# Mutating a minibinder against a DUF6188 family protein

A tryptophan on a strand near the C-terminus was the most distinctive residue of the binding site on this target, a DUF6188 family protein from Intrasporangium. The starting design, a 63-residue minibinder, laid several side chains against its broad aromatic ring. All structures and binding effects described here came from prediction, and none was measured.

Target sequence: MIPSLSDKVLEIAKLDFALMLWTEDNWQITLAGDAVIRRPDHVAERVDTTAQEDQPPESVRALIGRKITGLSVSDRGDLTLSLDDIVIECPVGVDYESWQLNGPRGEIIVCGPGGRLTEWGPRRD

Starting binder sequence: MKRYRYLFFNAKRKSDGEPYKIAIELPYESGEIERVRAMKKSTGEEISAKTKEEIKELLKEFF

Computed backbone of the complex, before any changes:
């Protein structure tokens, strides 16, 4: 169900009312919940996903060019994305979709309020 | 490489009275809706609309 995404490289990172990440082969990770970026020797950095910024914070820009080394979803629906020693966490929320994963062929996994996952297959045509 | 924004809704279909999950796909930068996918909650069966006429007709079922 959850795609591995391991070894894919982030090409684009934007802050546009969500933390939006695209890989070079056009997978998309959108984190609209209370996302946190953890890096060695840094205090944990909360991403303001209610903001739209033409120039995102350094912690977001630092993600560009990094390789995904792990992607997991807890039983509650919390998403964890690993980029070597950088870890991004997006906990499940109760008000709206917390995160979504979108594939190049139209694959969709969306985490709704309370951690309910809905999965859509590739576009049929 | 084309990038998209996705919007999700829960809605009842007028013609059958059943609840559906709706996914709306549109170009990330801007533009008109390019696809609507409606999945019947009870069966998982999907209706997909991609022409302007199909999208208009399908959306009228829910909105």
């Amino acid at each position: 169900m959850i795609p591995s995404l391991s070894d894919k490289v982030l090409e684009i990172a934007k802050l546009d009312f969500a933390l939006m990440l695209w890989t070079e082969d056009n997978w998309q990770i959108t984190l609209a919940g209370d996302a946190v970026i953890r890096r060695p020797d840094h205090v944990a950095e909360r991403v303001d996903t209610t903001a739209q910024e033409d120039q995102p914070p350094e912690s977001v820009r630092a993600l560009i060019g990094r390789k995904i080394t792990g992607l997991s979803v807890s039983d509650r629906g919390d998403l964890t994305l690993s980029l070597d020693d950088i870890v991004i966490e997006c906990p499940v929320g109760v008000d709206y979709e917390s995160w979504q994963l979108n594939g190049p062929r139209g694959e969709i996994i969306v985490c709704g309020p309370g951690g309910r996952l809905t999965e859509w297959g590739p576009r049929r045509d | 490489m084309k990038r998209y924004r996705y919007l999700f809704f829960n809605a009842k279909r007028k013609s059958d009275g059943e609840p559906y999950k709706i996914a709306i796909e549109l170009p990330y930068e801007s533009g008109e809706i390019e696809r609507v996918r409606a999945m019947k909650k009870s069966t998982g069966e999907e209706i997909s609309a991609k022409t302007k006429e199909e999208i208009k007709e399908l959306l009228k079922e829910f909105f």

The tryptophan, target W120, met binder K21, A23, R37 and M39. The binder's first strand ran past target Q28, Q100, N102, I108 and V110, while two binder loops reached a patch around a second tryptophan, target W22. Each candidate carried one new mutation and was compared with the current lead, initially the starting design. All mutations were in the binder.

## Y6S

Y6S, in the binder's first strand, ranked far worse than the starting design. The tyrosine had rested against target N102 and I108 and formed a hydrogen bond with target R123. With serine, the complex could not be modelled reliably, so no new contacts could be assigned. Serine keeps a hydroxyl but probably could neither fill the ring's space nor match its reach.

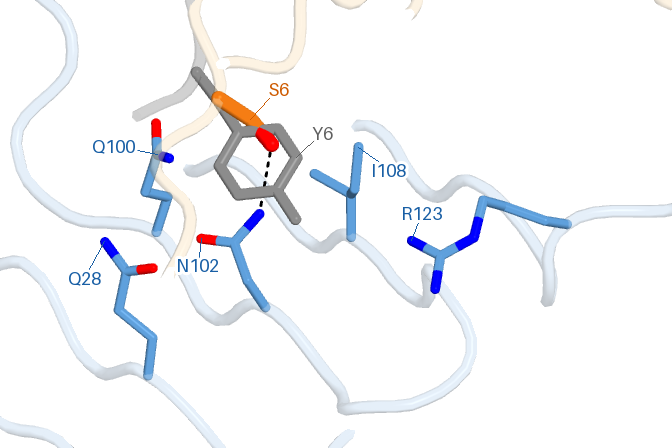
Y6S is shown near target N102, I108 and R123, with the old side chain in gray, the new one in orange and target residues in blue. In every panel, a dashed line is a polar contact in that particular model; the discussion ignores those that don't recur across predictions.

## M39L

Predicted binding improved with M39L, in the third strand. Both methionine and leucine lay against target W120, but their neighbors shifted. Binder F8 now reached W120, binder R37 gained a backbone hydrogen bond with it, and binder K21 traded a hydrogen bond to target T118 for a salt bridge to target E97. Leucine is nonpolar, branched and less flexible than methionine, which may have settled the packing around the ring. This candidate became the current lead.

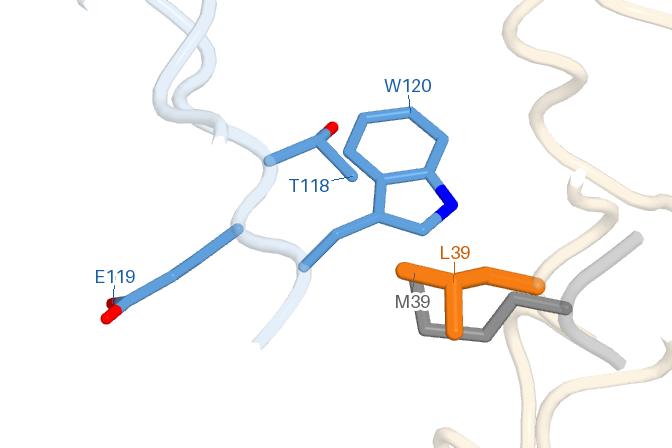
M39L is shown beside target T118, E119 and W120.

## R3K

R3K, in the N-terminal loop, ranked far worse than the lead. Arginine had covered target I12 and W22. Lysine kept W22 and formed a hydrogen bond with target N26, but left I12. Farther away, binder F8 and K21 lost target E97, and the R37 backbone bond to target W120 disappeared. Since the charge was conserved, arginine's length and flat guanidinium group were the likelier source of its advantage.

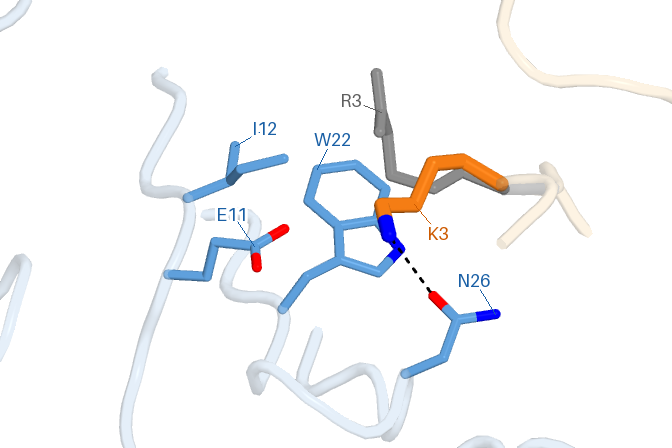
R3K is shown with target I12, W22 and N26.

## E25A

Replacing E25 in the second strand with alanine made predicted binding much weaker. The glutamate had formed a salt bridge with target R123, whereas alanine made no lasting contact. The K21 bridge to target E97 and the R37 backbone bond to target W120 also went. An acid was probably valuable here because binder R35 and R37 brought their own positive charges close to R123.

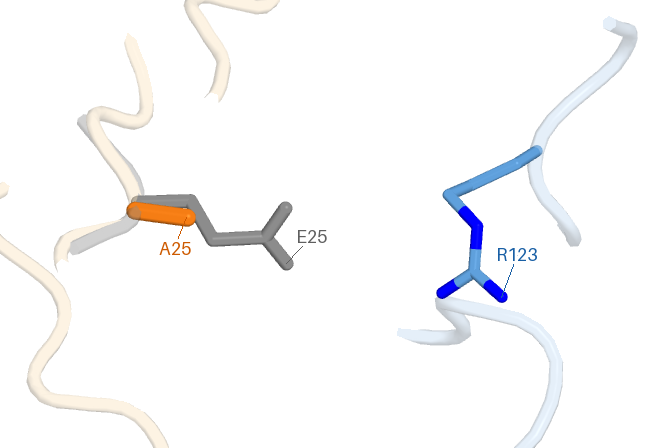
E25A is shown opposite target R123.

## K2Q

K2Q, in the N-terminal loop, left predicted binding essentially unchanged. Both residues formed a backbone hydrogen bond with target N26, an interaction that needs no particular side chain. Binder R3 gained a salt bridge with target E11, without evident benefit. The mutation was not carried forward.

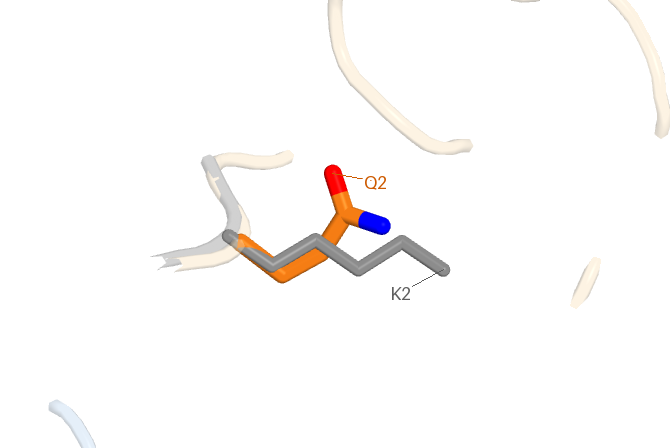
K2Q is shown with no target residue near enough to be drawn.

## Y28F

Predicted binding fell sharply with Y28F, in the loop after the second strand. Tyrosine had nestled against target K14, M20 and W22 and formed a hydrogen bond with target D16. Phenylalanine retained M20 and W22 but lost K14 and D16, and the R37 backbone bond to target W120 was absent. The two residues differ only by a hydroxyl, which suggested that this group anchored the ring at the polar edge of the patch.

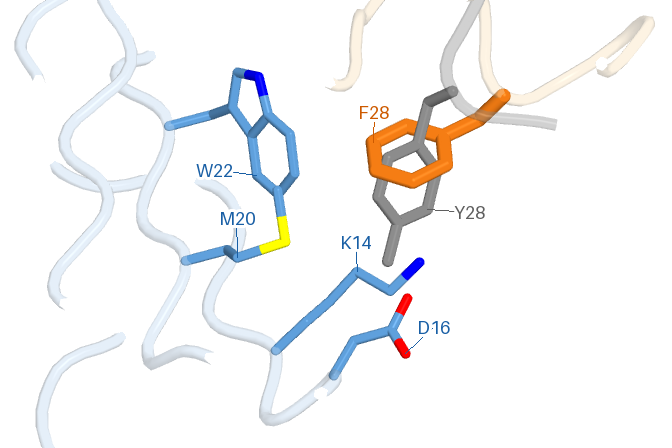
Y28F is shown among target K14, D16, M20 and W22.

## F8V

The F8V candidate, altered in the first strand, ranked far below the lead. Phenylalanine had spanned target E97, Q100, I108, V110 and W120. With valine, the binder adopted a different pose, in which this position touched target F17 and formed a backbone hydrogen bond with Q100. Valine is also hydrophobic, but it was probably too small to span the original surface and hold the binder in place.

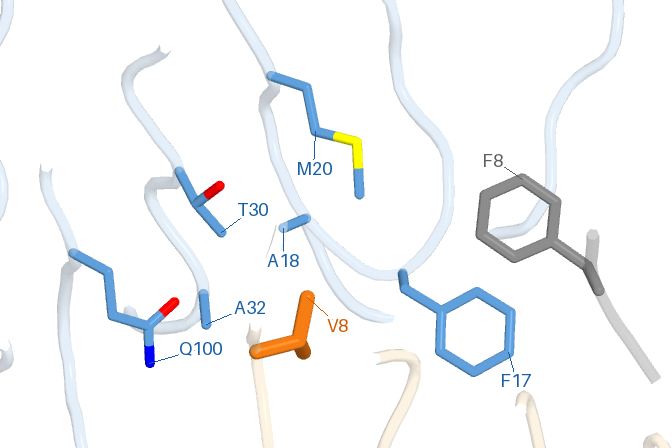
F8V is shown with the old binder laid onto the new pose, near target F17, M20 and Q100.

## Y28N

Y28N greatly reduced predicted binding. Of the loop tyrosine's partners, asparagine kept only target W22, giving up K14, M20 and the hydrogen bond to D16. Binder R3 gained a salt bridge to target E11, while R37 lost its backbone bond to target W120. Asparagine can donate hydrogen bonds but was apparently too short to make this one. Together with Y28F, it suggested that neither a ring nor a polar group sufficed alone.

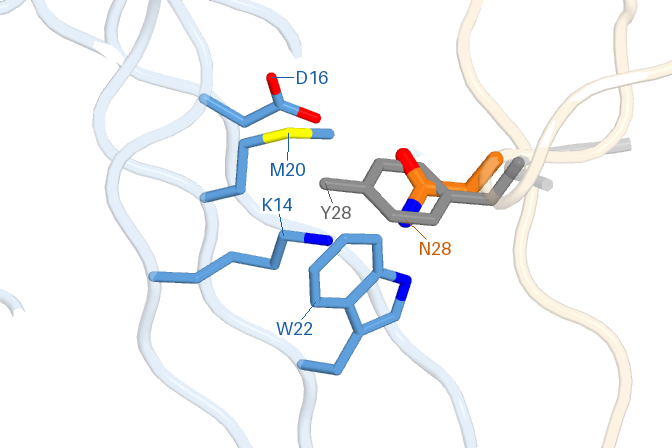
Y28N is shown with target K14, D16, M20 and W22.

## L39K

L39K, in the third strand, ranked far worse. Lysine still lay against target W120, as leucine had, and added a hydrogen bond to the backbone of target E119. However, binder F8 lost W120, and binder R37 lost both its backbone bond to W120 and its contact with target R123. A flexible, charged side chain seemed to undo the arrangement that had accompanied leucine, at a cost the new bond did not repay.

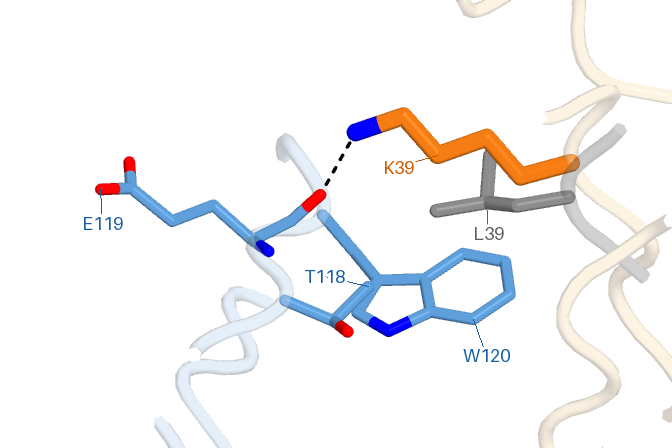
L39K is shown alongside target T118, E119 and W120.

## R5K

With R5K, in the first strand, predicted binding was much weaker. Arginine had formed a salt bridge with target D16, but lysine found no stable partner. Binder K50 also stopped leaning against target D125, and the R37 backbone bond to target W120 was lost. Arginine reaches farther and can offer a carboxylate paired hydrogen bonds, which may explain why a positive charge alone was not enough.

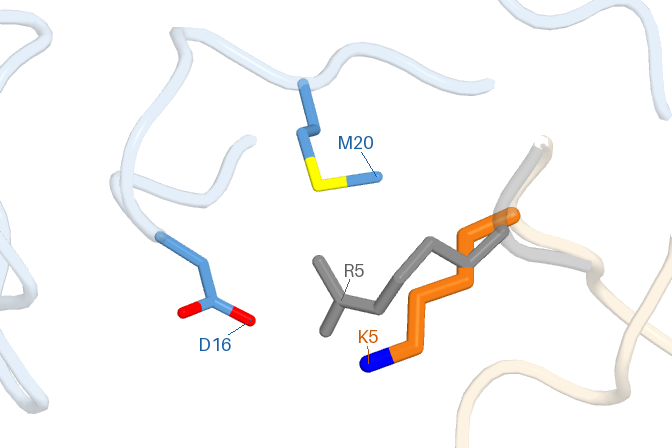
R5K is shown near target D16 and M20.

## Y6R

Y6R ranked far worse than the lead. The first-strand tyrosine had contacted target N102 and I108, and its replacement left no dependable model of the complex. Arginine is large, but its flexible chain and charged tip were probably poor substitutes for tyrosine beside the nonpolar I108. As with serine, the uncertain structure prevented a more detailed explanation.

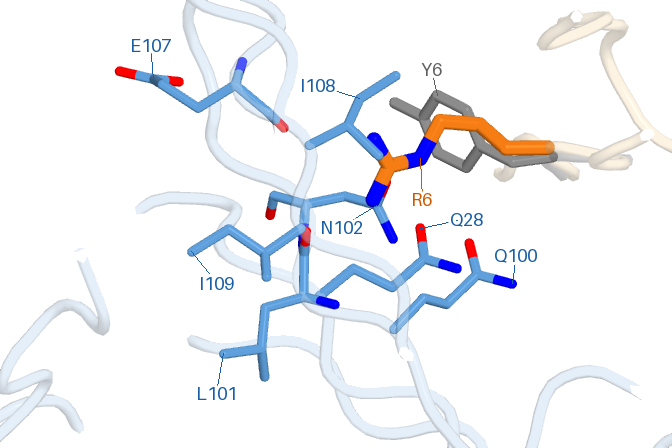
Y6R is shown with the variant laid onto the earlier design's pose, near target Q100, N102 and I108.

## R37D

Predicted binding was greatly reduced by R37D, in the third strand. Arginine had formed hydrogen bonds with the backbone of target G106 and G121, made a backbone bond with W120, and lain against W120 and the similarly charged R123. Aspartate replaced all this with a salt bridge to R123. Binder E46 gained a hydrogen bond to W120, but K21 lost its bridge to target E97 and K50 its packing against target D125. The short aspartate may have left too much of W120 uncovered.

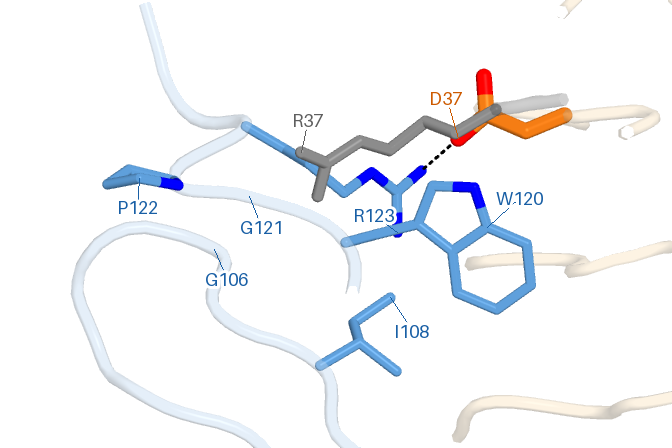
R37D is shown with target G106, W120, G121 and R123.

## M1T

M1T, at the binder's N-terminus, ranked about level with the lead and was not kept. Methionine had touched target D25 and N26, while the smaller threonine touched only N26. Chain ends are often mobile, and the contact with D25 apparently contributed little.

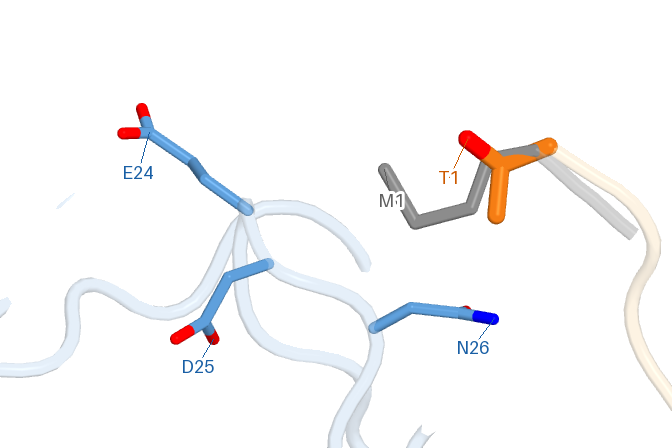
M1T is shown beside target E24, D25 and N26.

## K50I

Predicted binding was about the same after K50I, in a later binder loop, so the lead stayed. Lysine had rested against target D125 and formed a salt bridge with it, whereas isoleucine only grazed it. D125 is the last residue of the target sequence, and an ion pair at a flexible end may gain little over contact with water.

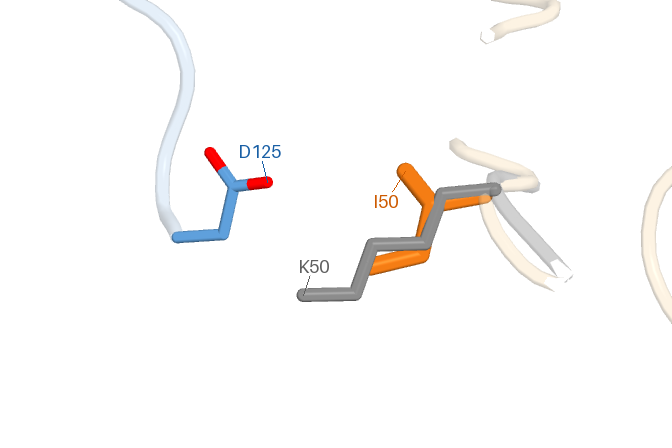
K50I is shown next to target D125.

## Y6F

Y6F, in the first strand, ranked far worse. Phenylalanine preserved the contacts with target N102 and I108 and added one with target Q28, although the R37 backbone bond to target W120 was lost. The local contacts did not explain so large a drop. The tyrosine hydroxyl had bonded to target R123 in the starting design, but that bond was not seen in the current lead. The hydroxyl seemed to matter, though its role remained uncertain.

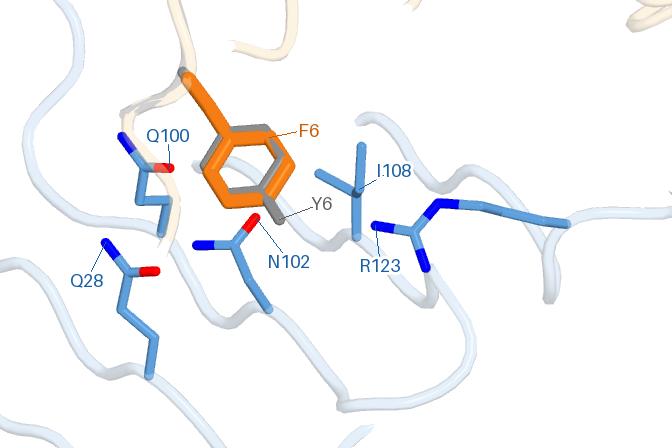
Y6F is shown among target Q28, N102, I108 and R123.

## N10D

Predicted binding was stronger with N10D, also in the first strand. Asparagine had made no persistent target contact, and aspartate merely placed a negative charge near target E97, which would ordinarily be unfavorable. The contacts therefore did not account for the gain. An effect within the lysine-rich binder was possible but untested. N10D joined M39L in the current lead.

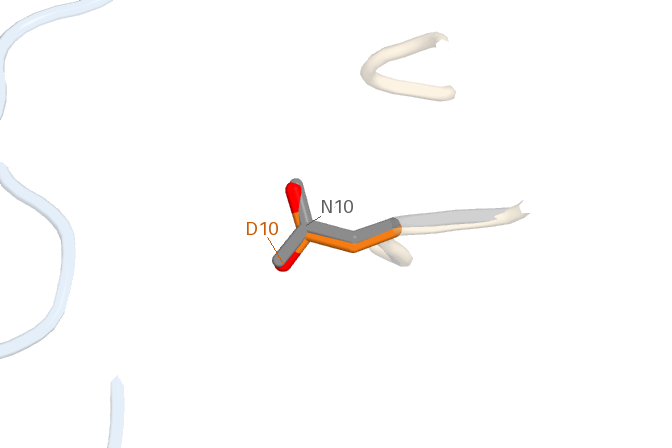
N10D is shown without target residues, as none lay close enough to draw.

## R37E

R37E, made in the third strand of the new lead, left predicted binding roughly unchanged and was not adopted. Glutamate stayed against target W120 but gave up arginine's contact with R123 and its hydrogen bonds to G106, W120, G121 and P122. Binder R35 took over the bonds to the G106 and G121 backbone, and binder Y4 reached target R123. R35 lost its salt bridge to target D125, and K50 its packing there.

A positive charge was thus dispensable at position 37 in this design. Glutamate's extra length and the compensation by R35 may have explained the contrast with aspartate, although the two acids were tested in different leads.

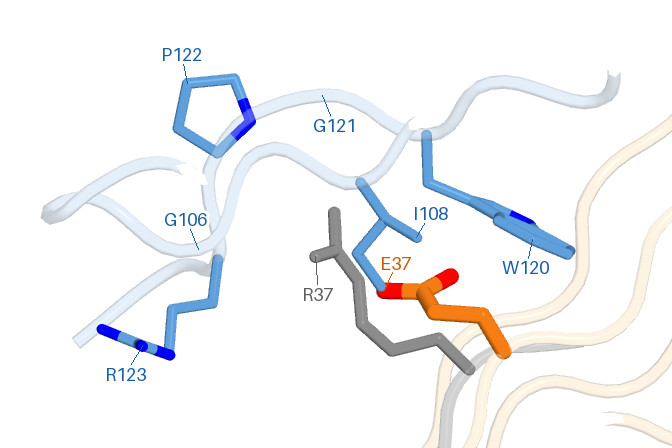
R37E is shown with target G106, W120, G121 and P122.

## Y28N in the presence of N10D

Repeated in the current lead, the loop mutation Y28N ranked worse, though less severely than before. Asparagine again kept only target W22, losing K14, D16 and M20. This time binder R5 gained a hydrogen bond to the backbone of D16 and a contact with M20. It may have partly filled in for the missing tyrosine.

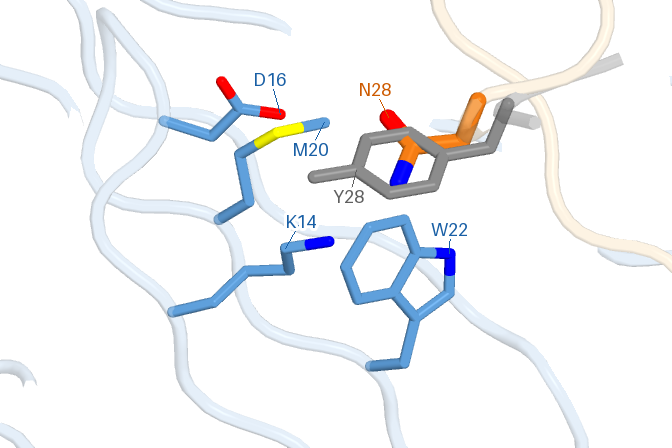
Y28N is shown in this background with target K14, D16, M20 and W22.

## The resulting design

The best design overall carried M39L and N10D. It ranked far better than the starting design, and its interface was predicted with confidence.

Final binder sequence: MKRYRYLFFDAKRKSDGEPYKIAIELPYESGEIERVRALKKSTGEEISAKTKEEIKELLKEFF

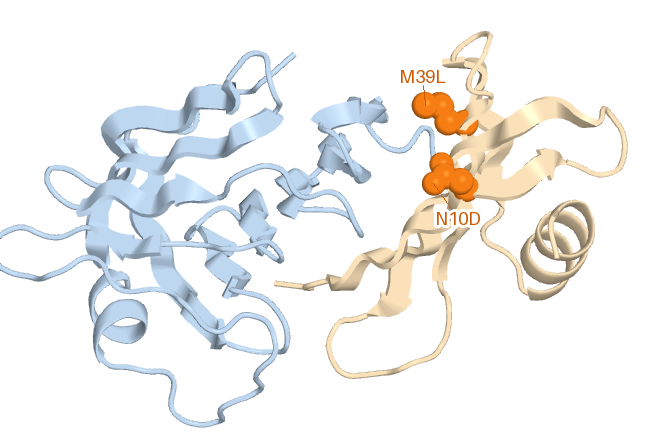
The whole final complex is shown with the target in pale blue, the binder in pale orange and the side chains changed by N10D and M39L as orange spheres.

## What this target wants from a binder

The predictions favored close packing around target W120 and the neighboring I108 and V110. This meant a large aromatic side chain at binder position 8, leucine at 39 in preference to methionine or lysine, and a side chain at 37 long enough to reach W120, as arginine and glutamate did. Position 6, against target N102 and I108, favored tyrosine over every replacement tried.

Around target W22, the predictions favored tyrosine at binder position 28, with its ring against M20 and W22 and its hydroxyl toward D16. They also favored arginine at 3 to cover I12 and W22, and arginine at 5 to pair with D16. Across the interface, glutamate at 25 supplied a partner for target R123. Aspartate at 10 was preferred to asparagine for reasons that remained unclear. Binder positions 1, 2 and 50 tolerated the substitutions tried.

The predictions argued against shrinking the aromatic side chains, removing the acid at 25, or placing lysine at 39 or aspartate at 37. They also disfavored the seemingly conservative exchanges of arginine for lysine at 3 and 5 and of tyrosine for phenylalanine at 6 and 28, where reach, shape and hydrogen-bonding groups appeared to count for more than general chemical similarity.